A binder for this KTSC domain-containing protein faces a chemically mixed site. Strands and loops present backbone groups that need hydrogen bond partners, interspersed with greasy, aromatic and charged side chains. The problem is to cover the nonpolar surface without stranding the polar groups beside it.

The target sequence: MRFEDVYFSKEDRYSIGLETDSGRYYISIPVSNGLVDYEEYYAIDTEQYKLFLGNKSAAIPFVEACRRHEHDDLLIQKPGTNRGTPV

The starting minibinder, 90 residues long: NLPPNELLFKGGGYEFLVEVDEPKNSLGGELSTMFAAFMEFFLKNGSVDGFTEKKKEEIFKKYLPKVSKKDKKIIKKVLNQIVKQAKALQ

Here is the predicted structure of the unmutated complex.
């Protein structure tokens, strides 16, 4: 499982990319548990991928929902104990 | 944002950036536990010397006694990269 960013937003703190082994597209957000900072990867479909790359502001409601844990069913990697919070 | 497939460990005024072959967010808690134990050792001793395989096994037995053999191998691989970086800083 390898993640490769296509787009990075410093201001809005998310990335868009491709998981190259499966071909799944994603949005990722940075999180921290105080000791470890890492990325959480949310699967998106082809239409979302095209929309968000073509219109960066369109991604914001989706990214904010991810930060509220409203898309946990879309996580490519299951969270464990001491899950990080958005930073 | 972090580059993809990277973990940033922060503690005791140190930062360690670790690239992983396969990210495993489900192990974040276990990684944090082992990192905290290493940092306690490192800050107390001022050196990585003595942070042996035997010492790591003692820490696993104390704090993560139920971790699977497969997951323990992954955690050790990450922890060993942190130890290598810390050695370079002393």
């Amino acid at each position: 499982m390898r993640f490769e960013d296509v787009y990075f937003s410093k201001e809005d703190r998310y990335s868009i990319g491709l998981e190259t082994d499966s071909g799944r597209y994603y949005i990722s957000i940075p999180v921290s548990n105080g000791l470890v900072d890492y990325e959480e990867y949310y699967a998106i479909d082809t239409e979302q991928y095209k929309l968000f790359l073509g219109n960066k502001s369109a991604a914001i409601p989706f990214v904010e929902a991810c930060r509220r844990h409203e898309h946990d069913d879309l996580l490519i990697q299951k969270p464990g104990t001491n899950r990080g919070t958005p930073v | 944002n972090l580059p993809p497939n990277e973990l940033l460990f922060k503690g005791g005024g140190y930062e360690f950036l670790v690239e992983v072959d396969e990210p495993k967010n489900s192990l974040g808690g276990e990684l944090s536990t082992m990192f905290a134990a290493f940092m306690e050792f490192f800050l107390k001793n001022g050196s990585v010397d003595g942070f042996t395989e035997k010492k790591k096994e003692e820490i696993f037995k104390k704090y993560l006694p139920k971790v699977s053999k497969k997951d323990k191998k992954i955690i050790k691989k990450v922890l060993n990269q942190i130890v290598k970086q810390a050695k370079a800083l002393q």

All structures and outcomes here are computed predictions, with nothing measured in a lab. Each variant makes one replacement in the incumbent, the best design so far, and is compared with it.

## Glycine at 5

The first replacement is N to G at position 5. This loop asparagine lies against target R2 and F3 and hydrogen bonds to the F3 backbone, while its own backbone bonds to target Y41. The binder is predicted to lose affinity. Glycine only grazes Y41, and binder E19 and V20 lose their links to R2, suggesting that the asparagine steadies its surroundings.

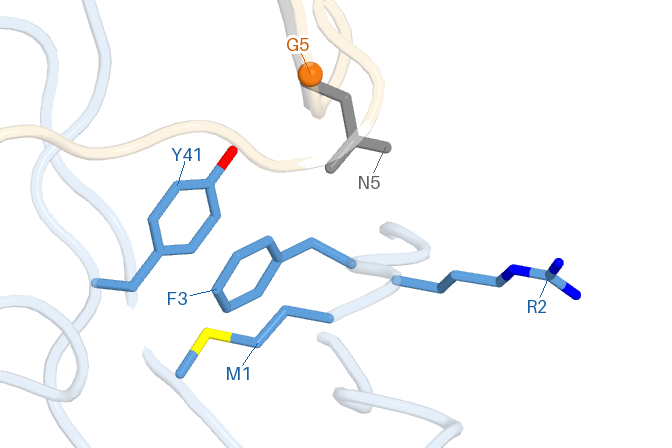
N (gray) to G (orange) at position 5, with target M1, R2, F3 and Y41 in blue. In every panel, a dashed line is a polar contact in that particular model; only those that persist from model to model count as bonds in the text.

## Tryptophan at 32

S to W at position 32 changes a helix residue that hydrogen bonds to target N33 and rests on L35. Carrying it, the binder is expected to bind far worse than the incumbent. No reliable pose emerges; the indole may simply be too large for the space.

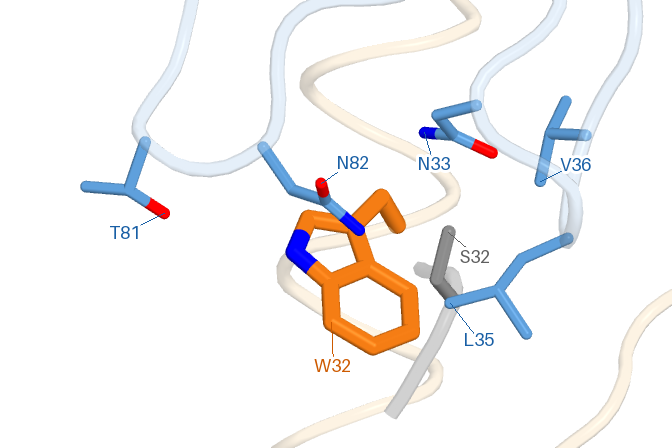
S to W at position 32, with target N33, L35, V36, T81 and N82.

## Arginine at 30

E to R at position 30 reverses the charge of a helix residue that just brushes target T81. Predicted affinity declines. Arginine makes the same faint contact, and binder V20 loses its backbone bond to target R2, with no evident connection to the replacement.

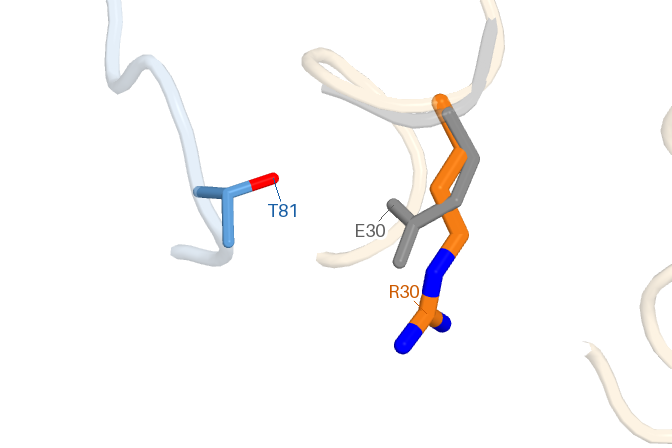
E to R at position 30, with target T81.

## Serine at 5

N to S at position 5 shortens the polar side chain that meets target R2 and F3. Modelled affinity is greatly diminished, and the binder cannot be placed with confidence. Like glycine, serine probably cannot stand in for the amide, though why it fares worse is unclear.

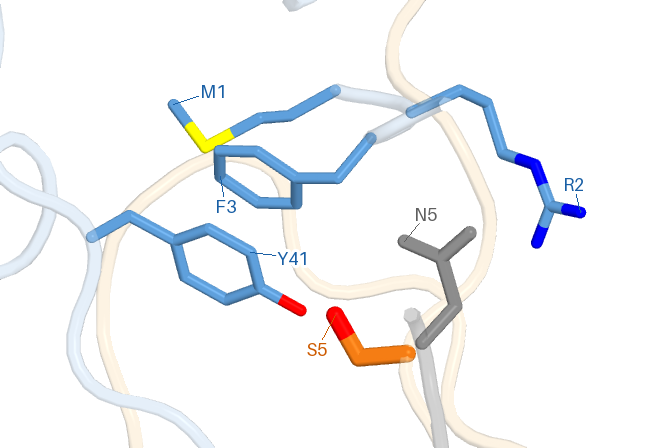
N to S at position 5, laid onto the earlier design's pose, with target M1, R2, F3 and Y41.

## Tyrosine at 8

L to Y at position 8 alters a strand residue that pairs backbone to backbone with target D37 and leans against it. The prediction is a loss of affinity. Tyrosine keeps both contacts, while binder N25 loosens its side-chain hold on target Q77 and new hydrogen bonds form elsewhere. The ring may shift how the binder sits.

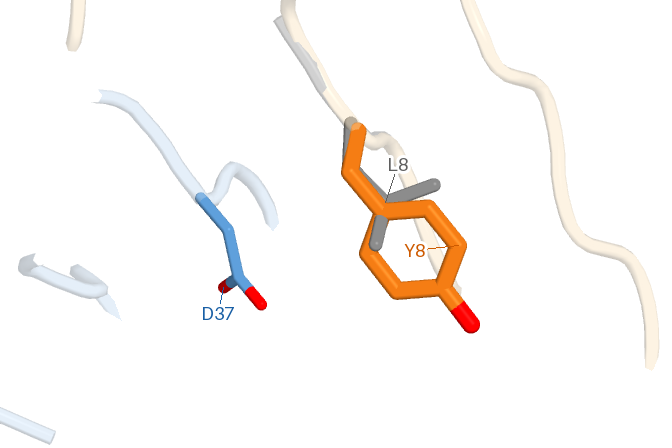
L to Y at position 8, with target D37.

## Isoleucine at 8

L to I at position 8 moves the branch point of the side chain lying against target D37. This variant is predicted to bind far worse. Backbone pairing survives, but the packing goes, as does binder N5's bond to target F3. Leucine's particular shape seems to matter.

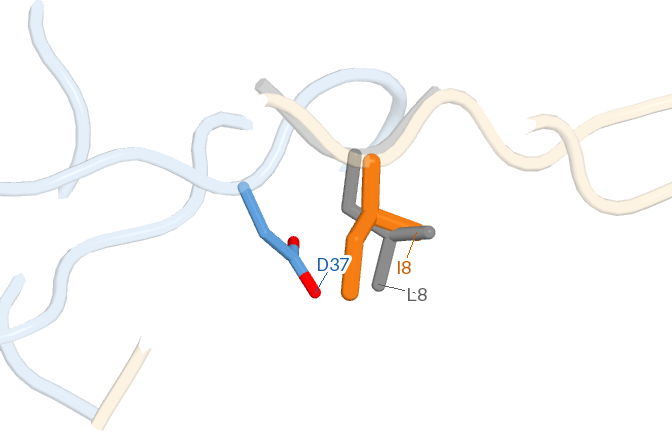
L to I at position 8, with target D37.

## Histidine at 28

G to H at position 28 adds a ring where the helix only skims target N33 and T81. Computed affinity stays about level, and the incumbent stands. Histidine meets target Y38, but hydrogen bonds from binder V20 to target R2 and binder N25 to target Q77 disappear, perhaps cancelling the benefit.

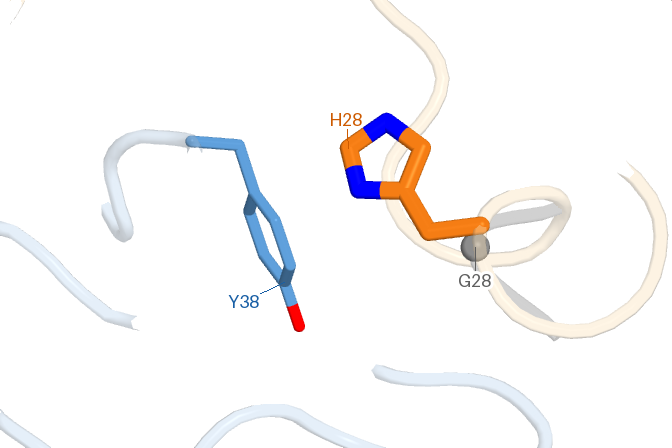
G to H at position 28, with target Y38.

## Serine at 25

N to S at position 25 trims a loop residue that nestles against target Y38 and Q77, hydrogen bonding to Q77 and the E39 backbone. Predicted affinity falls sharply. Serine still touches Y38 and bonds to Q77, but appears too short to reach E39.

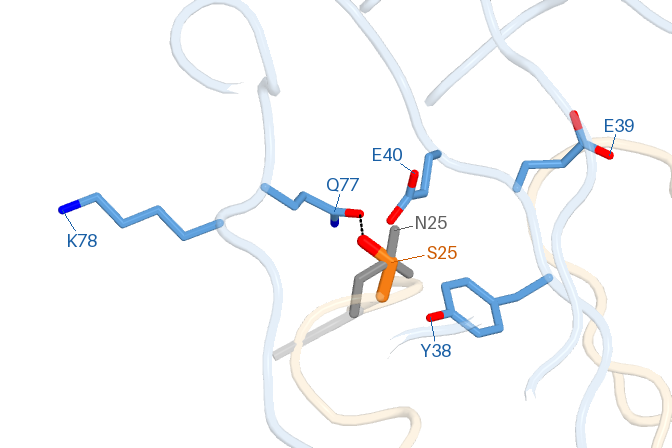
N to S at position 25, with target Y38, E39, E40, Q77 and K78.

## Tyrosine at 6

E to Y at position 6 replaces a strand residue in marginal contact with target D37 and Y38. The binder is predicted to gain affinity, and this variant becomes the incumbent. Tyrosine is equally peripheral, so contacts do not explain the gain. Removing a negative charge near an acidic target strand may help.

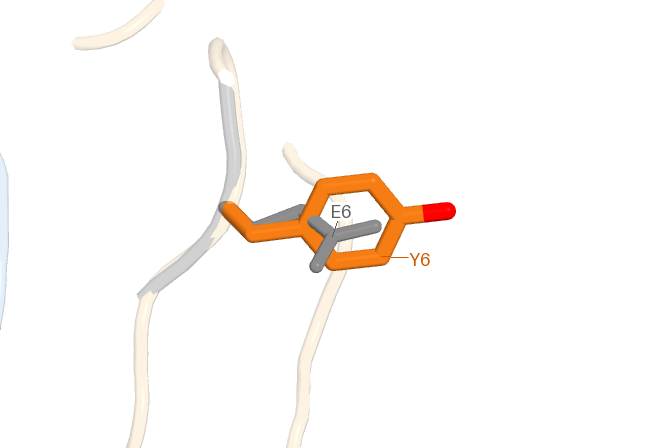
E to Y at position 6, with no target residue close enough to draw.

## Lysine at 7

L to K at position 7 puts a charge on a strand residue that grazes target V36, D37 and Y38. The variant is expected to bind far worse than the incumbent. There is no dependable pose to inspect, but leucine may support the binder's own fold in a way lysine cannot.

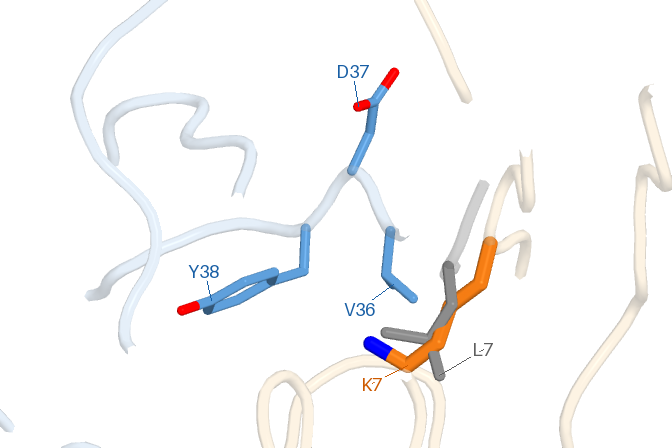
L to K at position 7, with target V36, D37 and Y38.

## Alanine at 28

G to A at position 28 adds a methyl group to the residue skimming target N33 and T81. Computed affinity improves, and the replacement is carried forward. Alanine sits against target Y38 and its backbone bonds to N33, while binder P23 settles against target M1 and Q77. A methyl plausibly firms up the helix and reaches Y38 without histidine's bulk.

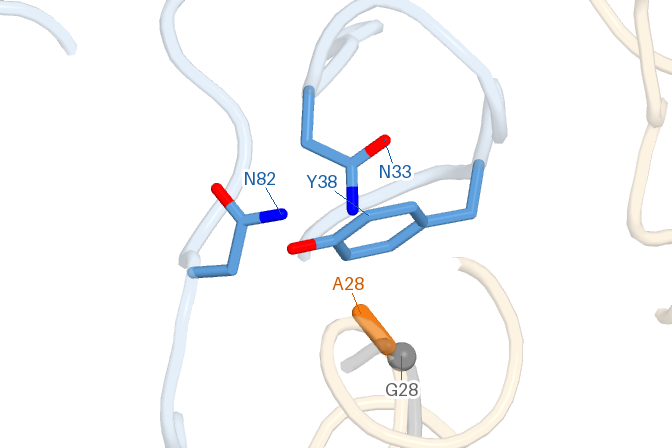
G to A at position 28, with target N33, Y38 and N82.

## Histidine at 25

N to H at position 25 exchanges the amide linking target Y38, E39 and Q77 for a ring. Modelled affinity is diminished. Histidine keeps the E39 bond and adds contact with target E40, but no longer hydrogen bonds to Q77. Binder P23 also loses its packing, hinting that the loop must adjust.

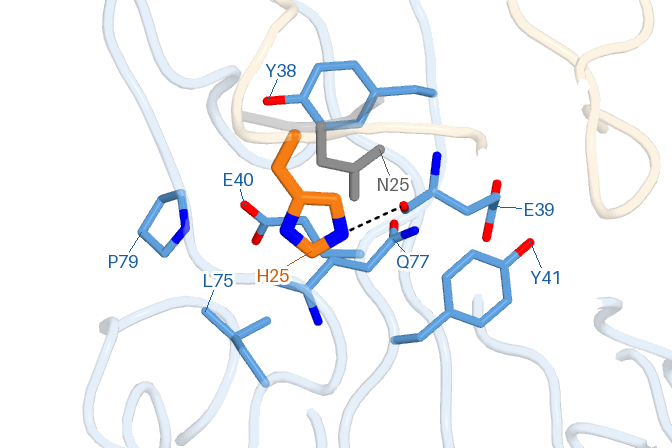
N to H at position 25, with target residues including Y38, E39, E40 and Q77.

## Tryptophan at 25

N to W at position 25 brings more bulk to the same junction of target Y38, E39 and Q77. The binder shows a predicted loss of affinity. Tryptophan lies against target Y38, Y41 and Q77 but makes no side-chain hydrogen bonds to the target. Extra surface apparently cannot substitute for them.

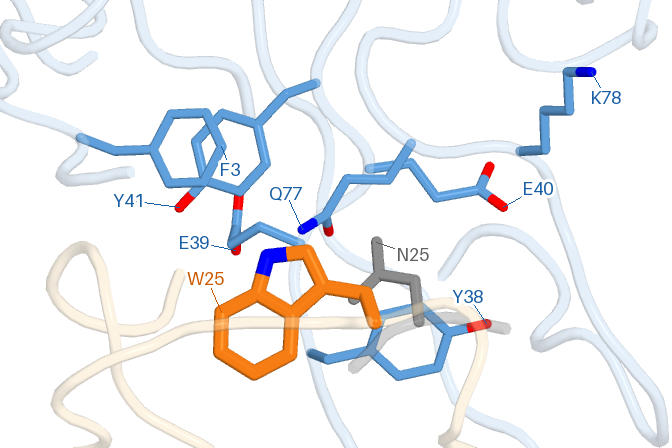
N to W at position 25, with target residues including Y38, E39, Y41 and Q77.

## Tyrosine at 9

F to Y at position 9 adds a hydroxyl to the strand residue resting on target V36. This variant is predicted to bind far worse. The ring still meets V36, while binder N5 loses its bond to target Y41 and contacts around binder P23 rearrange. The hydroxyl may be costly to bury in nonpolar surroundings.

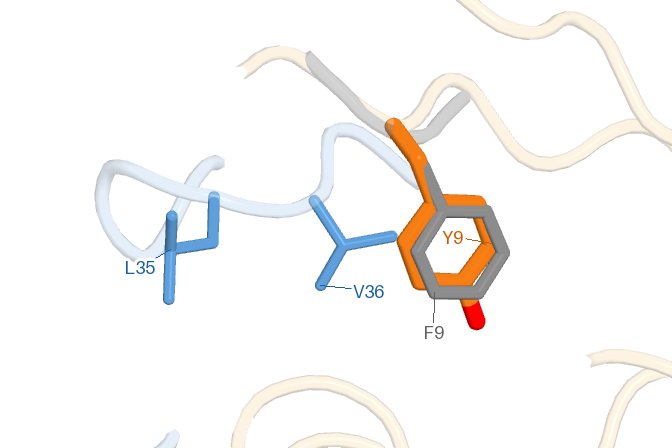
F to Y at position 9, with target L35 and V36.

## Valine at 24

K to V at position 24 changes a loop residue whose backbone hydrogen bonds to target Q77. Predicted affinity improves, making this the incumbent. The contacts are unchanged and offer no explanation, though branched valine might restrict the loop to a useful shape.

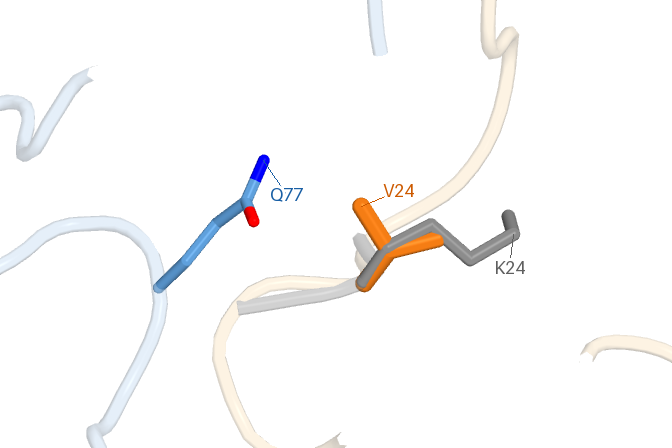
K to V at position 24, with target Q77.

## Leucine at 36

A to L at position 36 enlarges a helix residue that scarcely reaches target L35. Modelled affinity is about the same, so alanine stays. Leucine presses on L35 and binder L7 meets target V36, but binder A28 loses its bond to target N33, possibly an even trade.

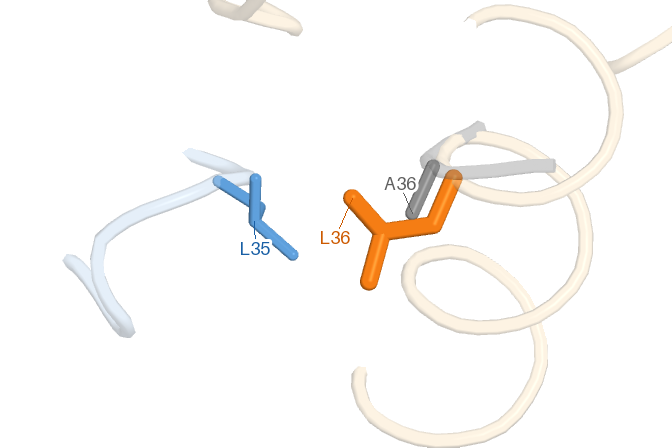
A to L at position 36, with target L35.

## Glutamine at 30

E to Q at position 30 neutralizes the residue brushing target T81. The variant is predicted to roughly match the incumbent and is not kept. Contact remains faint. Given the arginine result, the negative charge seems dispensable, although a long, positive side chain is unwelcome.

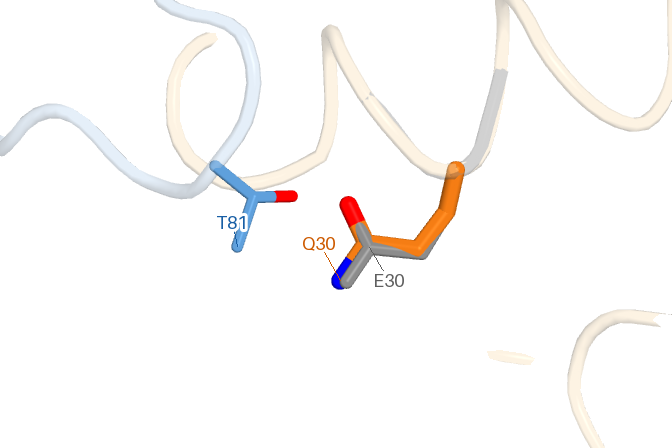
E to Q at position 30, with target T81.

## Glutamine at 1

N to Q at position 1 lengthens the terminal residue lying against target F8. The variant is expected to bind like the incumbent, which remains in place. Glutamine keeps that contact, probably because a chain end can accommodate the extra length.

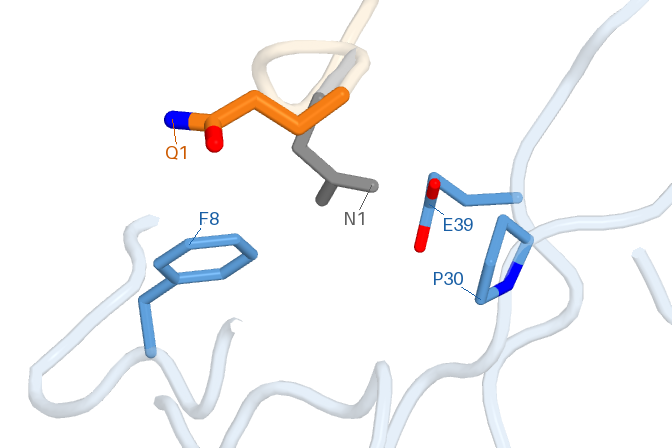
N to Q at position 1, with target F8, P30 and E39.

## Arginine at 4

P to R at position 4 replaces a loop proline tucked against target F3 and D5. Computed affinity declines. Arginine gives up that packing and sits near target R2, while binder N5 loses its bond to F3. Charge repulsion and a looser loop are both plausible causes.

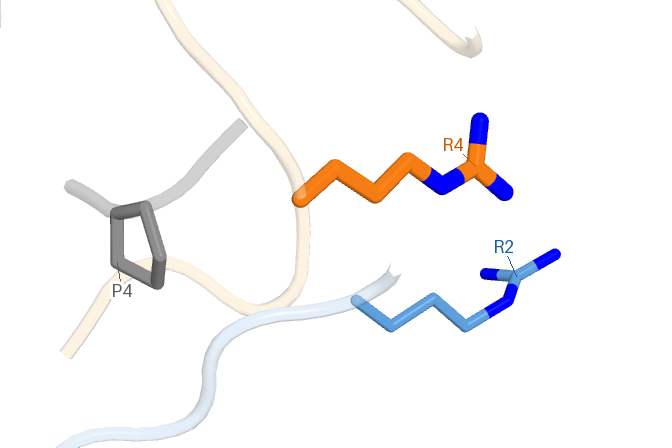
P to R at position 4, with the old binder laid onto the new pose and target R2 drawn.

## The resulting design

The best design overall carries E to Y at position 6, K to V at position 24 and G to A at position 28. It is predicted to bind far better than the start, with a confidently modelled interface.

Its sequence: NLPPNYLLFKGGGYEFLVEVDEPVNSLAGELSTMFAAFMEFFLKNGSVDGFTEKKKEEIFKKYLPKVSKKDKKIIKKVLNQIVKQAKALQ

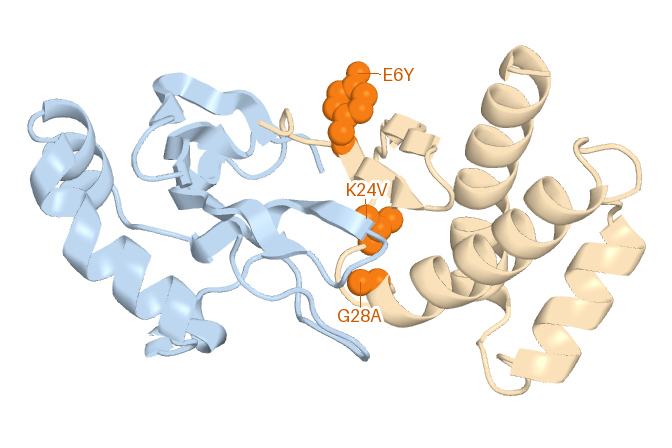
The final complex, with the target pale blue, the binder pale orange and side chains that differ from the start as orange spheres.

## What this target wants

The predictions favor a binder strand whose positions 8 and 10 pair with the backbone of target D37 and L35. Leucine suits position 8 and phenylalanine position 9, with a nonpolar leucine at 7. Binder K10 and E19 form salt bridges to target D37 and R2, and binder F35 covers target L35, though those positions go untested.

In the binder's loops, the predictions favor asparagine at 5 and 25, where the amides reach the backbone of target F3 and E39, along with proline at 4 and valine at 24. The helix does best with small residues: alanine at 28 against target Y38, and serine at 32 beside target N33. At the rim, tyrosine is preferred to glutamate at binder position 6, while 1, 30 and 36 allow some latitude.

The changes to avoid in the binder are positive charge at 4, 7 or 30, great bulk at 32, shrinking either key asparagine, and rings at 8 or 25. Even conservative replacements, such as isoleucine at 8 or tyrosine at 9, carry a large predicted cost.